Design review: a minibinder for Flavihumibacter 3-hydroxyacyl-ACP dehydratase

The starting design was a 91-residue helical minibinder modelled against 3-hydroxyacyl-ACP dehydratase from Flavihumibacter, an enzyme of fatty acid synthesis. All structures and mutation effects described here were computed, and none was measured.

Target sequence: MLINDFCTVQNLDNQPGSIKAALHWNSHHAIFEGHFPGQPVVPGVCMLQITKELMELCLARKIALRESGQMKFLQFIDPRITPDVDILISFSQEENGLYTTSATLQKEKVIFFRFTGVFSALQTDEGEI

Starting design: GEEERERRLVRLIAQYLPVLFVIKGVDPSEDREELRREAIRLAREQVEEVEDEDLEGQEVEEFDLFSDEYRDEVLRAIEYVLRVLLEALAQ

Predicted structure:
Amino acid sequence: MLINDFCTVQNLDNQPGSIKAALHWNSHHAIFEGHFPGQPVVPGVCMLQITKELMELCLARKIALRESGQMKFLQFIDPRITPDVDILISFSQEENGLYTTSATLQKEKVIFFRFTGVFSALQTDEGEI
Amino acid sequence: GEEERERRLVRLIAQYLPVLFVIKGVDPSEDREELRREAIRLAREQVEEVEDEDLEGQEVEEFDLFSDEYRDEVLRAIEYVLRVLLEALAQ
């Protein structure tokens, strides 16, 4: 999991269809040596993975991304300049086990990341033979 | 300038490409031309939203961005990111 390794989660507010939290980056994480030398940038795939991990924790179930809609990296996050960001996740209650999802990483008026997509609940135990 | 814009574009490609590998479930050790093209398209669209430049007659930007020097930087960054993910998932 990237949560508790790449970042920590603070001020978690888990409501039906709405997850809000603050993320605190581990700015000393080894990935920043390669991404990018001399100019650390939080990787976009880490933002997506953290979104998925936070949803899994709040839903108490495994999910998988089925569709990706919008994905924008509007401003790069340097963890030394912006050590904390807010994550806001909105999703519709499932329709056939689907979660139509919108996620944003932001700080005050600055938006760093926008994502829309569809996750599905993983049915790992009901077909297990 | 030109150098700063080019570096921003390369880094945007490096932001998109690992995500595309994850979304498509493709092994990042495999060189997938279609995913590189998609990452370039997404990155260019993002840069064009910020600047209003005439791109007429400039189709070869893709080739220049994946020259040997930039390709190695992008692949190395992808490898770093995916190694961190694999280590985090192993815990």

Binder helix 1 ran across the target's Phe36, Phe76, Phe73, Met71 and Val45, with binder Gln15 and Tyr16 hydrogen bonding to target backbone. Helix 2 met the target's Lys72 through Gln46 and Glu49. Helix 3 stretched from the target's Phe36, past Ile31, to its N-terminus. Each variant was compared with the baseline, the best design up to that point.

Variant 1. Grafting Y70H/A77V onto the starting design left its predicted grip unchanged. Binder position 70, in helix 3, had no consistent target contact as either tyrosine or histidine. Nearby, Val77 rested against the target's Phe36 as alanine had, so the extra methyl groups found no new partner. Neither mutation was kept.

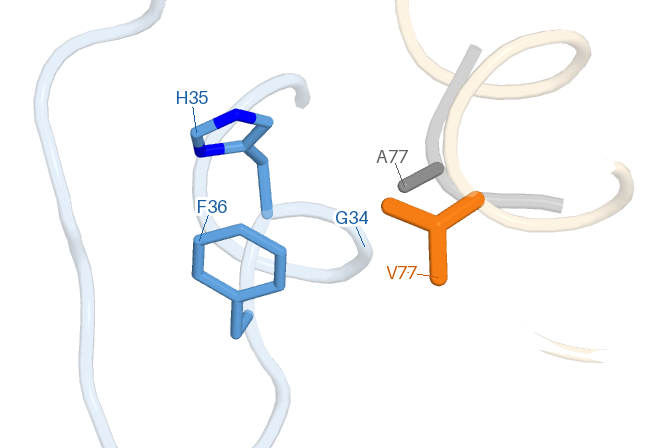
A77V beside the target's Gly34, His35 and Phe36, with the old side chain gray, the new one orange and target residues blue. Only one of the repeated predictions is pictured each time, with dashes for its possible hydrogen bonds; the description keeps to bonds found in a majority of the models.

Variant 2. With L85P, modelled binding held steady. Binder Leu85, in helix 3, had touched the target's Leu2, Val45 and Gln49. Proline gave up those contacts, and the backbone hydrogen bond from binder Ala88 to target Met1 went too. Since proline also tends to disrupt helices, the tolerance suggested that this end of helix 3 contributed little at that stage. Leucine stayed.

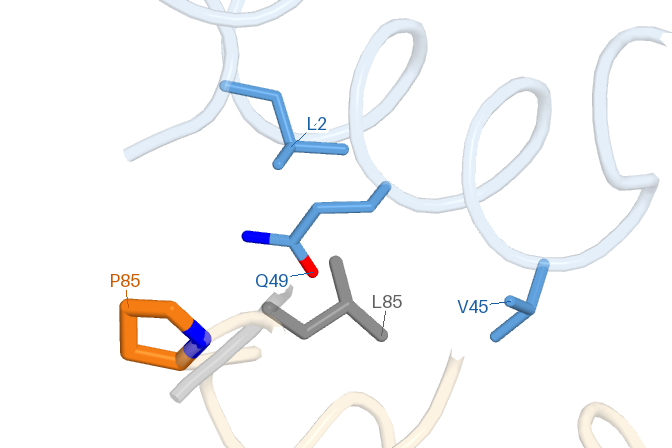
L85P with the target's Leu2, Val45 and Gln49.

Variant 3. The I23V mutant looked like a wash in the predictions. The smaller valine, in binder helix 1, kept isoleucine's contact with the target's Leu65 and added one with Ser68. Either branched hydrophobic residue seemed adequate against this strand, and Ile23 remained.

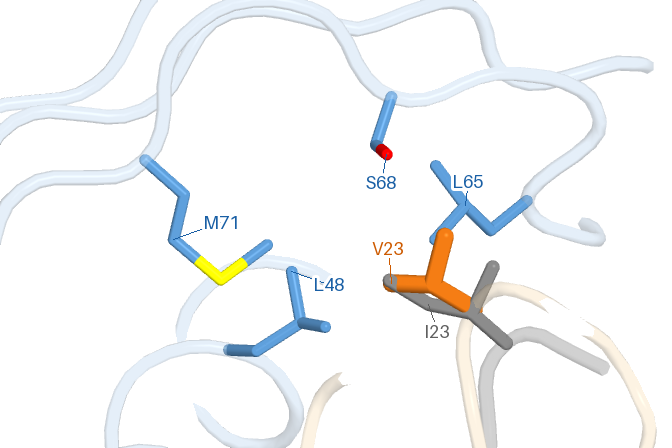
I23V with the target's Leu48, Leu65, Ser68 and Met71.

Variant 4. The R11I variant was predicted to bind more strongly. In binder helix 1, Arg11 had lain against the target's Phe36 and Phe76 while hydrogen bonding to Gln39. Isoleucine kept both phenylalanines and gained Val41, and a compact hydrocarbon probably suited that nonpolar cluster better than a long, charged chain. Binder Arg7 took over the bond to Gln39 and Arg8 reached Phe76, although Val22 eased away from target Val45. This became the baseline.

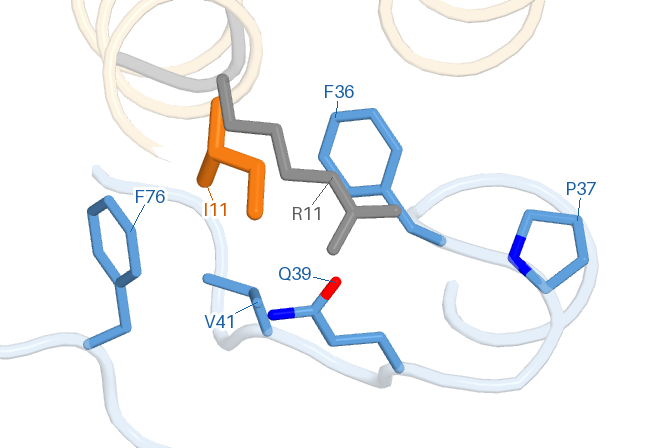
R11I with the target's Phe36, Pro37, Gln39, Val41 and Phe76.

Variant 5. The verdict on A88I was that computed binding was unaffected. Near the end of binder helix 3, alanine had touched the target's Met1 and Leu2 and made a backbone hydrogen bond with Met1; isoleucine touched only Leu2. Binder Tyr80 gained a bond to the backbone of target Ala30, while Val84 lost target His29. Gains and losses may have cancelled, and the baseline stood.

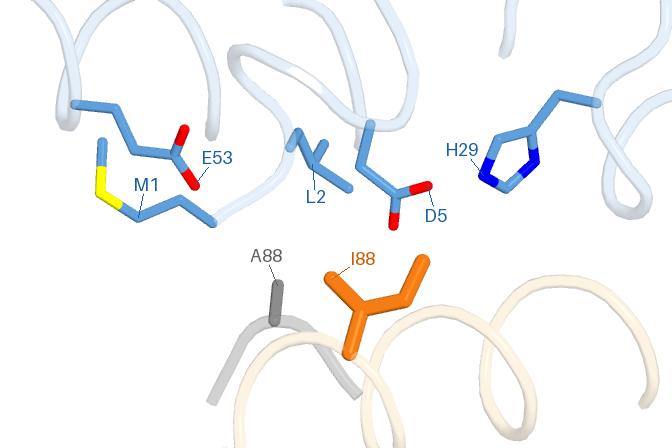
A88I with the target's Met1, Leu2, Asp5, His29 and Glu53.

Variant 6. Adding V19W/E73V to the baseline greatly loosened its predicted grip. Binder Val19, in helix 1, had sat against the target's Val45 and Met71. Tryptophan kept Met71, lost Val45 and extended to Leu48, Leu65 and Ser68. In helix 3, position 73 touched target Phe36 as either glutamate or valine. An oversized ring at 19 was a plausible cause, but the lost charge at 73 could not be excluded. Both were dropped.

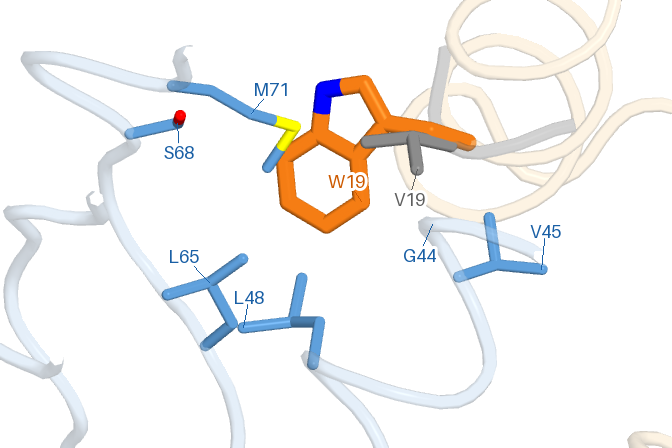
V19W with the target's Gly44, Val45, Leu48, Leu65, Ser68 and Met71.

Variant 7. With Q15T, modelled binding fell sharply. Binder Gln15, in helix 1, had hydrogen bonded to the target's His35 and to the backbone of Val42 and Gly44, while lying against Pro43 and Phe73. Threonine retained only Phe73, and the neighbouring binder residues Ile11 and Leu12 lost contacts as well. Though polar, threonine was presumably too short to reach glutamine's partners. Gln15 stayed.

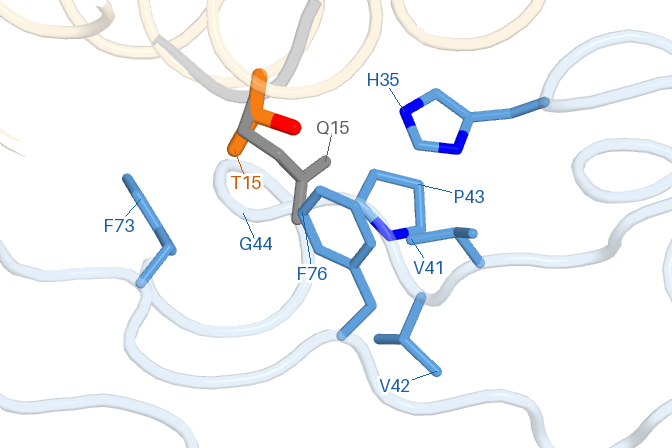
Q15T with the target's His35, Val41, Val42, Pro43, Gly44, Phe73 and Phe76.

Variant 8. The Q15K mutant looked like a large step backward in the predictions. The binder could no longer be placed reliably, so no new contacts could be read. Lysine has the length that threonine lacked, but it is charged and can only donate hydrogen bonds, whereas glutamine's neutral amide also accepts them. Together, these variants suggested that the site needed both reach and an amide. Lysine was rejected.

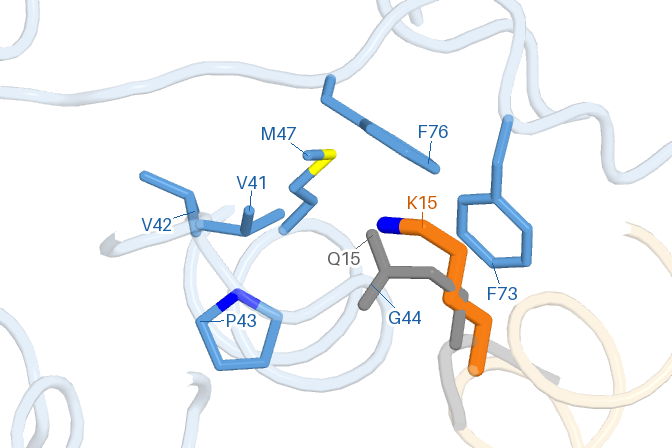
Q15K with the target's Val41, Val42, Pro43, Gly44, Met47, Phe73 and Phe76.

Variant 9. The Q46D variant was expected to bind about as strongly as the baseline. In binder helix 2, aspartate turned glutamine's contact with the target's Lys72 into a salt bridge, while binder Leu12 lost target Phe73 and Ile23 lost Leu65. Binder Glu49 already paired with that lysine, so another acid may have had little to add. Gln46 was retained.

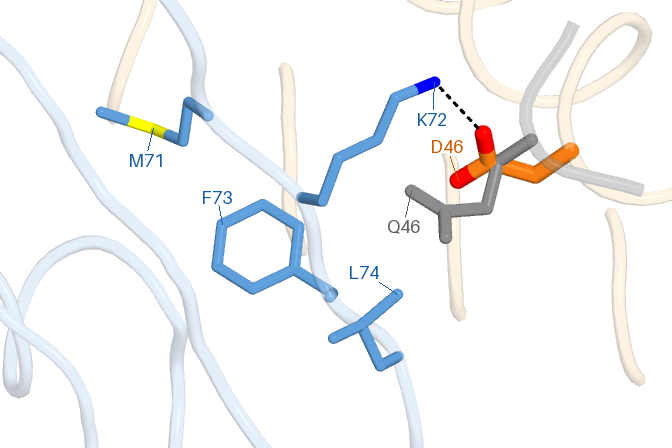
Q46D with the target's Met71, Lys72, Phe73 and Leu74.

Variant 10. For V22I, the result was no real change in computed binding. Valine in binder helix 1 only grazed the target's Val45, and the longer isoleucine made fuller contact. That small addition of nonpolar surface apparently counted for little, and it was not adopted.

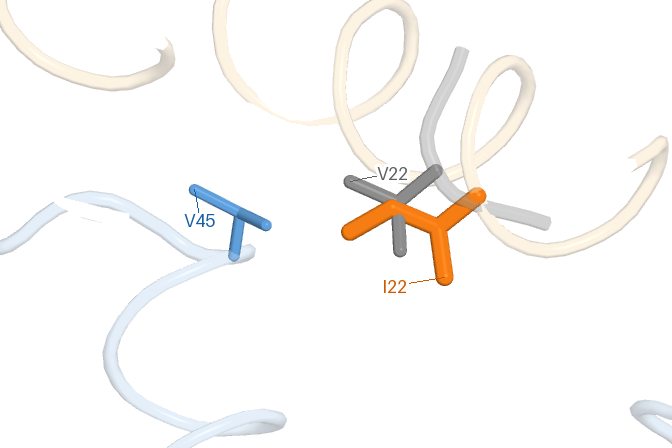
V22I with the target's Val45.

Variant 11. Grafting Y80H/A88I onto the baseline greatly improved its predicted grip. In binder helix 3, Tyr80 had leaned on the target's Ala30, Ile31 and Gly34. Histidine hydrogen bonded to the backbone of each, its smaller ring and polar nitrogens apparently suiting this short target helix. Ile88 touched the target's Met1, Leu2 and Asp5, and binder Leu89 reached target Gln49. Because A88I alone had been neutral on the same baseline, His80 was the likely driver, though it may have needed Ile88. Both were carried forward.

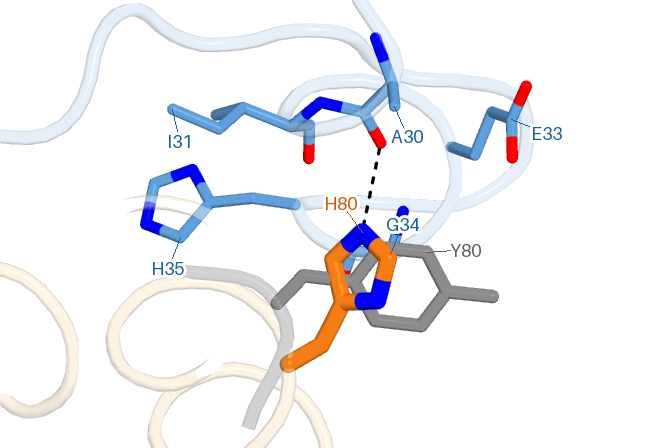
Y80H with the target's Ala30, Ile31, Glu33, Gly34 and His35.

Variant 12. With P18G/R32E/Q58V, modelled binding rose. Binder Pro18, in helix 1, had rested on the target's Val45, which glycine only brushed. Loop positions 32 and 58 made no lasting target contact before or after. Around the glycine, binder Val19 gained target Gly44 and Ile23 regained Leu65, while Leu82 replaced Leu85 against Val45. Removing a proline may have let helix 1 settle differently, but no mutation was isolated. All three entered the baseline.

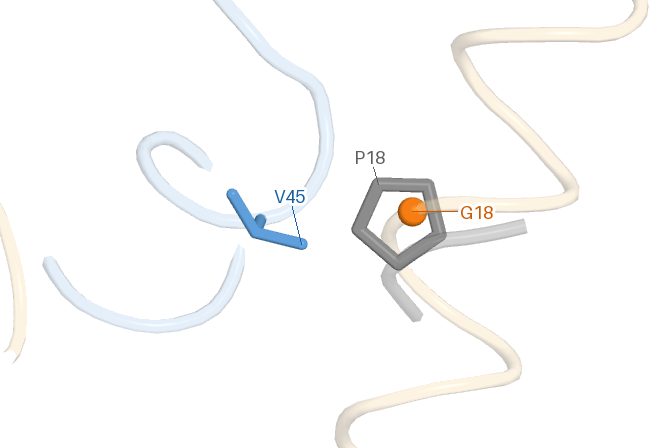
P18G with the target's Val45.

Variant 13. The G1S/D31N mutant came out as a wash in the predictions. Both binder positions, one at the N-terminus and one in a loop, lacked regular target contact before and after, which fitted the outcome. Neither change was kept.

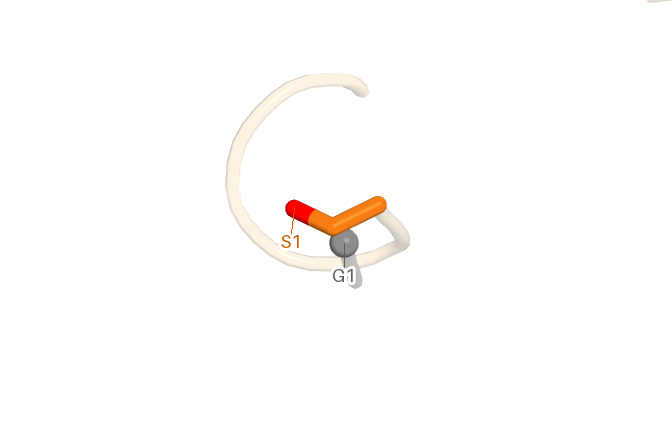
G1S, with no target residue close enough to be drawn.

Variant 14. The V60F variant was predicted to bind as strongly as the baseline. This binder loop position engaged the target with neither valine nor phenylalanine, so the larger ring added nothing to the interface. Valine remained.

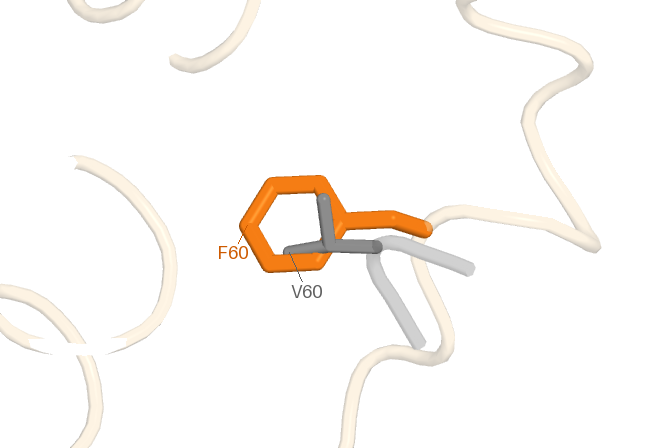
V60F, with no target residue near enough to show.

Variant 15. The verdict on R7M/I11V was much poorer computed binding. No dependable placement of the binder emerged. In helix 1, Arg7 had hydrogen bonded to the target's Gln39, which methionine is poorly equipped to do. Ile11 had nestled among target Phe36, Val41 and Phe76, where valine would offer less bulk. Either loss could have mattered, and both mutations were discarded.

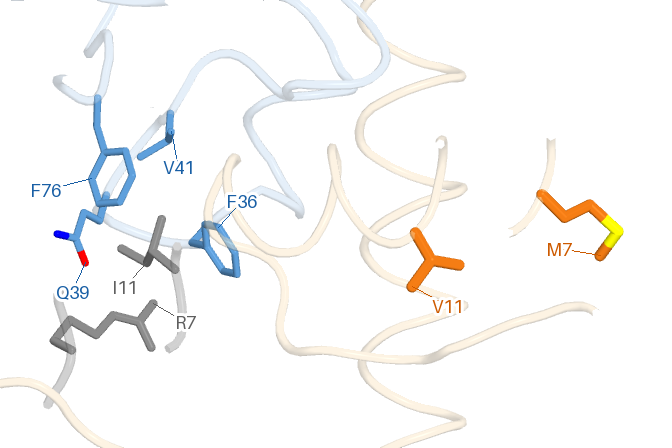
R7M/I11V laid onto the earlier design's pose, with the target's Phe36, Gln39, Val41 and Phe76.

Variant 16. Adding G18V/V19L/H80S to the baseline greatly weakened its predicted grip. In binder helix 1, Val18 made fuller contact with the target's Val45, and Leu19 added Leu48 and Phe73 to valine's partners. In helix 3, Ser80 kept the backbone bond to target Gly34 but lost those to Ala30 and Ile31. Crowding along helix 1, the missing bonds, or both could have been responsible. The baseline was unchanged.

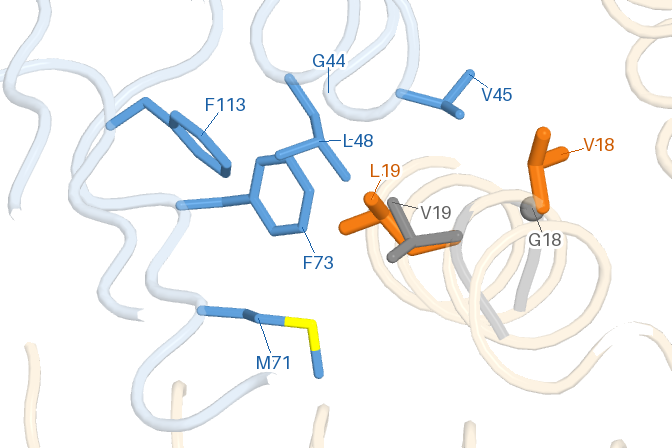
G18V/V19L with the target's Gly44, Val45, Leu48, Met71, Phe73 and Phe113.

Variant 17. With L12Q/V19I/H80N, modelled binding dropped. Binder Gln12, in helix 1, kept target Phe76 but traded leucine's nonpolar contact with Phe73 for a hydrogen bond to its backbone. Ile19 gained target Leu48 and lost Gly44. Asn80, although polar, made none of histidine's backbone bonds and only skimmed target Gly34. The pattern again pointed toward Val19 and His80 without separating their effects. None of the mutations was kept.

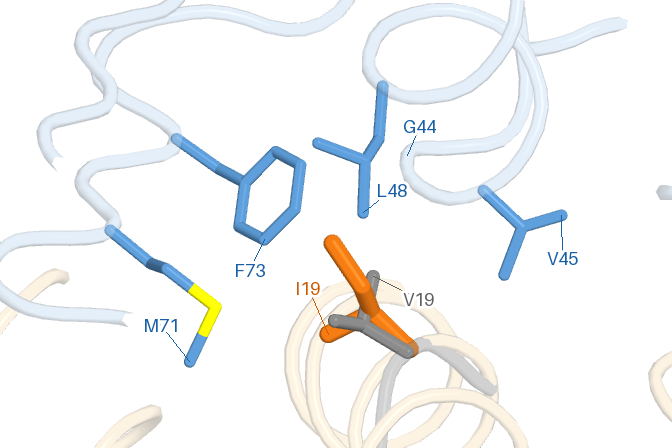
V19I with the target's Gly44, Val45, Leu48, Met71 and Phe73.

Variant 18. The A14L/E49L mutant looked like a major setback in the predictions. In binder helix 1, Leu14 touched the target's Phe36 just as alanine had, adding bulk without a new partner. In helix 2, Leu49 gave up glutamate's salt bridge and scarcely reached target Lys72. The lost charge pairing was a reasonable explanation, though crowding at Phe36 was also possible. Both were rejected.

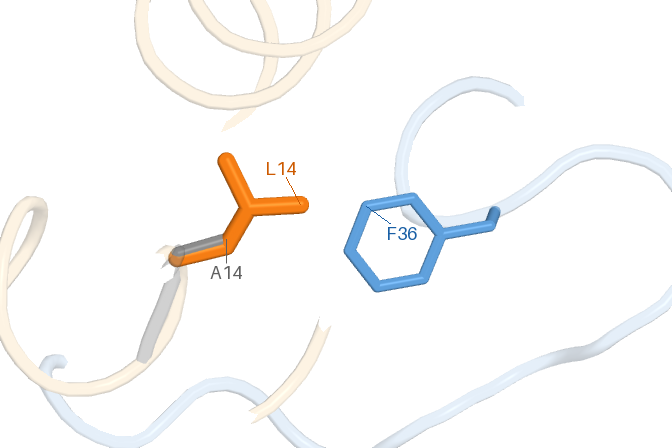
A14L with the target's Phe36.

The best design was variant 12, carrying R11I/P18G/R32E/Q58V/Y80H/A88I. It was predicted to bind far better than the starting design, and its interface was modelled with confidence.

Final design: GEEERERRLVILIAQYLGVLFVIKGVDPSEDEEELRREAIRLAREQVEEVEDEDLEGVEVEEFDLFSDEYRDEVLRAIEHVLRVLLEILAQ

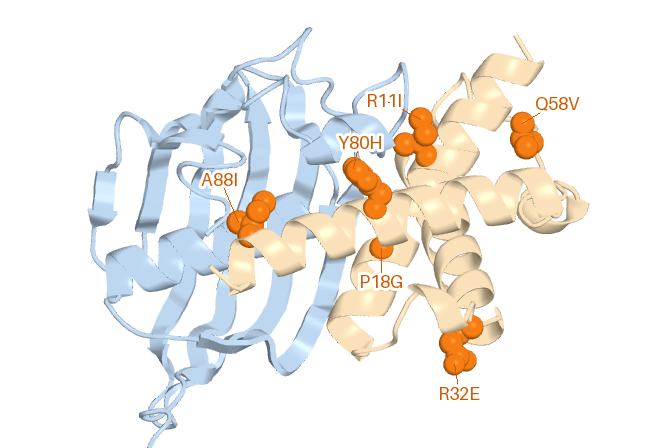
The whole final complex, with the target pale blue, the binder pale orange and side chains that differ from the start as orange spheres.

The predictions favored a binder that paired hydrogen bonds to the target's backbone with closely sized nonpolar side chains. The clearest evidence supported glutamine at binder position 15, bonding to target His35, Val42 and Gly44, and isoleucine at 11, among target Phe36, Val41 and Phe76. Histidine at 80, bonding to the backbone of target Ala30, Ile31 and Gly34, was strongly implicated but never changed alone. Combined mutations gave more tentative support to binder Arg7 beside target Gln39, Glu49 opposite target Lys72, and the small Ala14, Gly18 and Val19 along helix 1. Binder Tyr16 bonded to the backbone of target Met71 in both the starting and final designs, but went untested.

The predictions argued against threonine or lysine at binder position 15. They also cautioned against enlarging position 19 or replacing His80 with a small polar residue, since every variant that did so fared worse, always alongside other mutations. Conservative swaps at 22 and 23, another acid near target Lys72, and mutations confined to the binder's loops brought no predicted gain.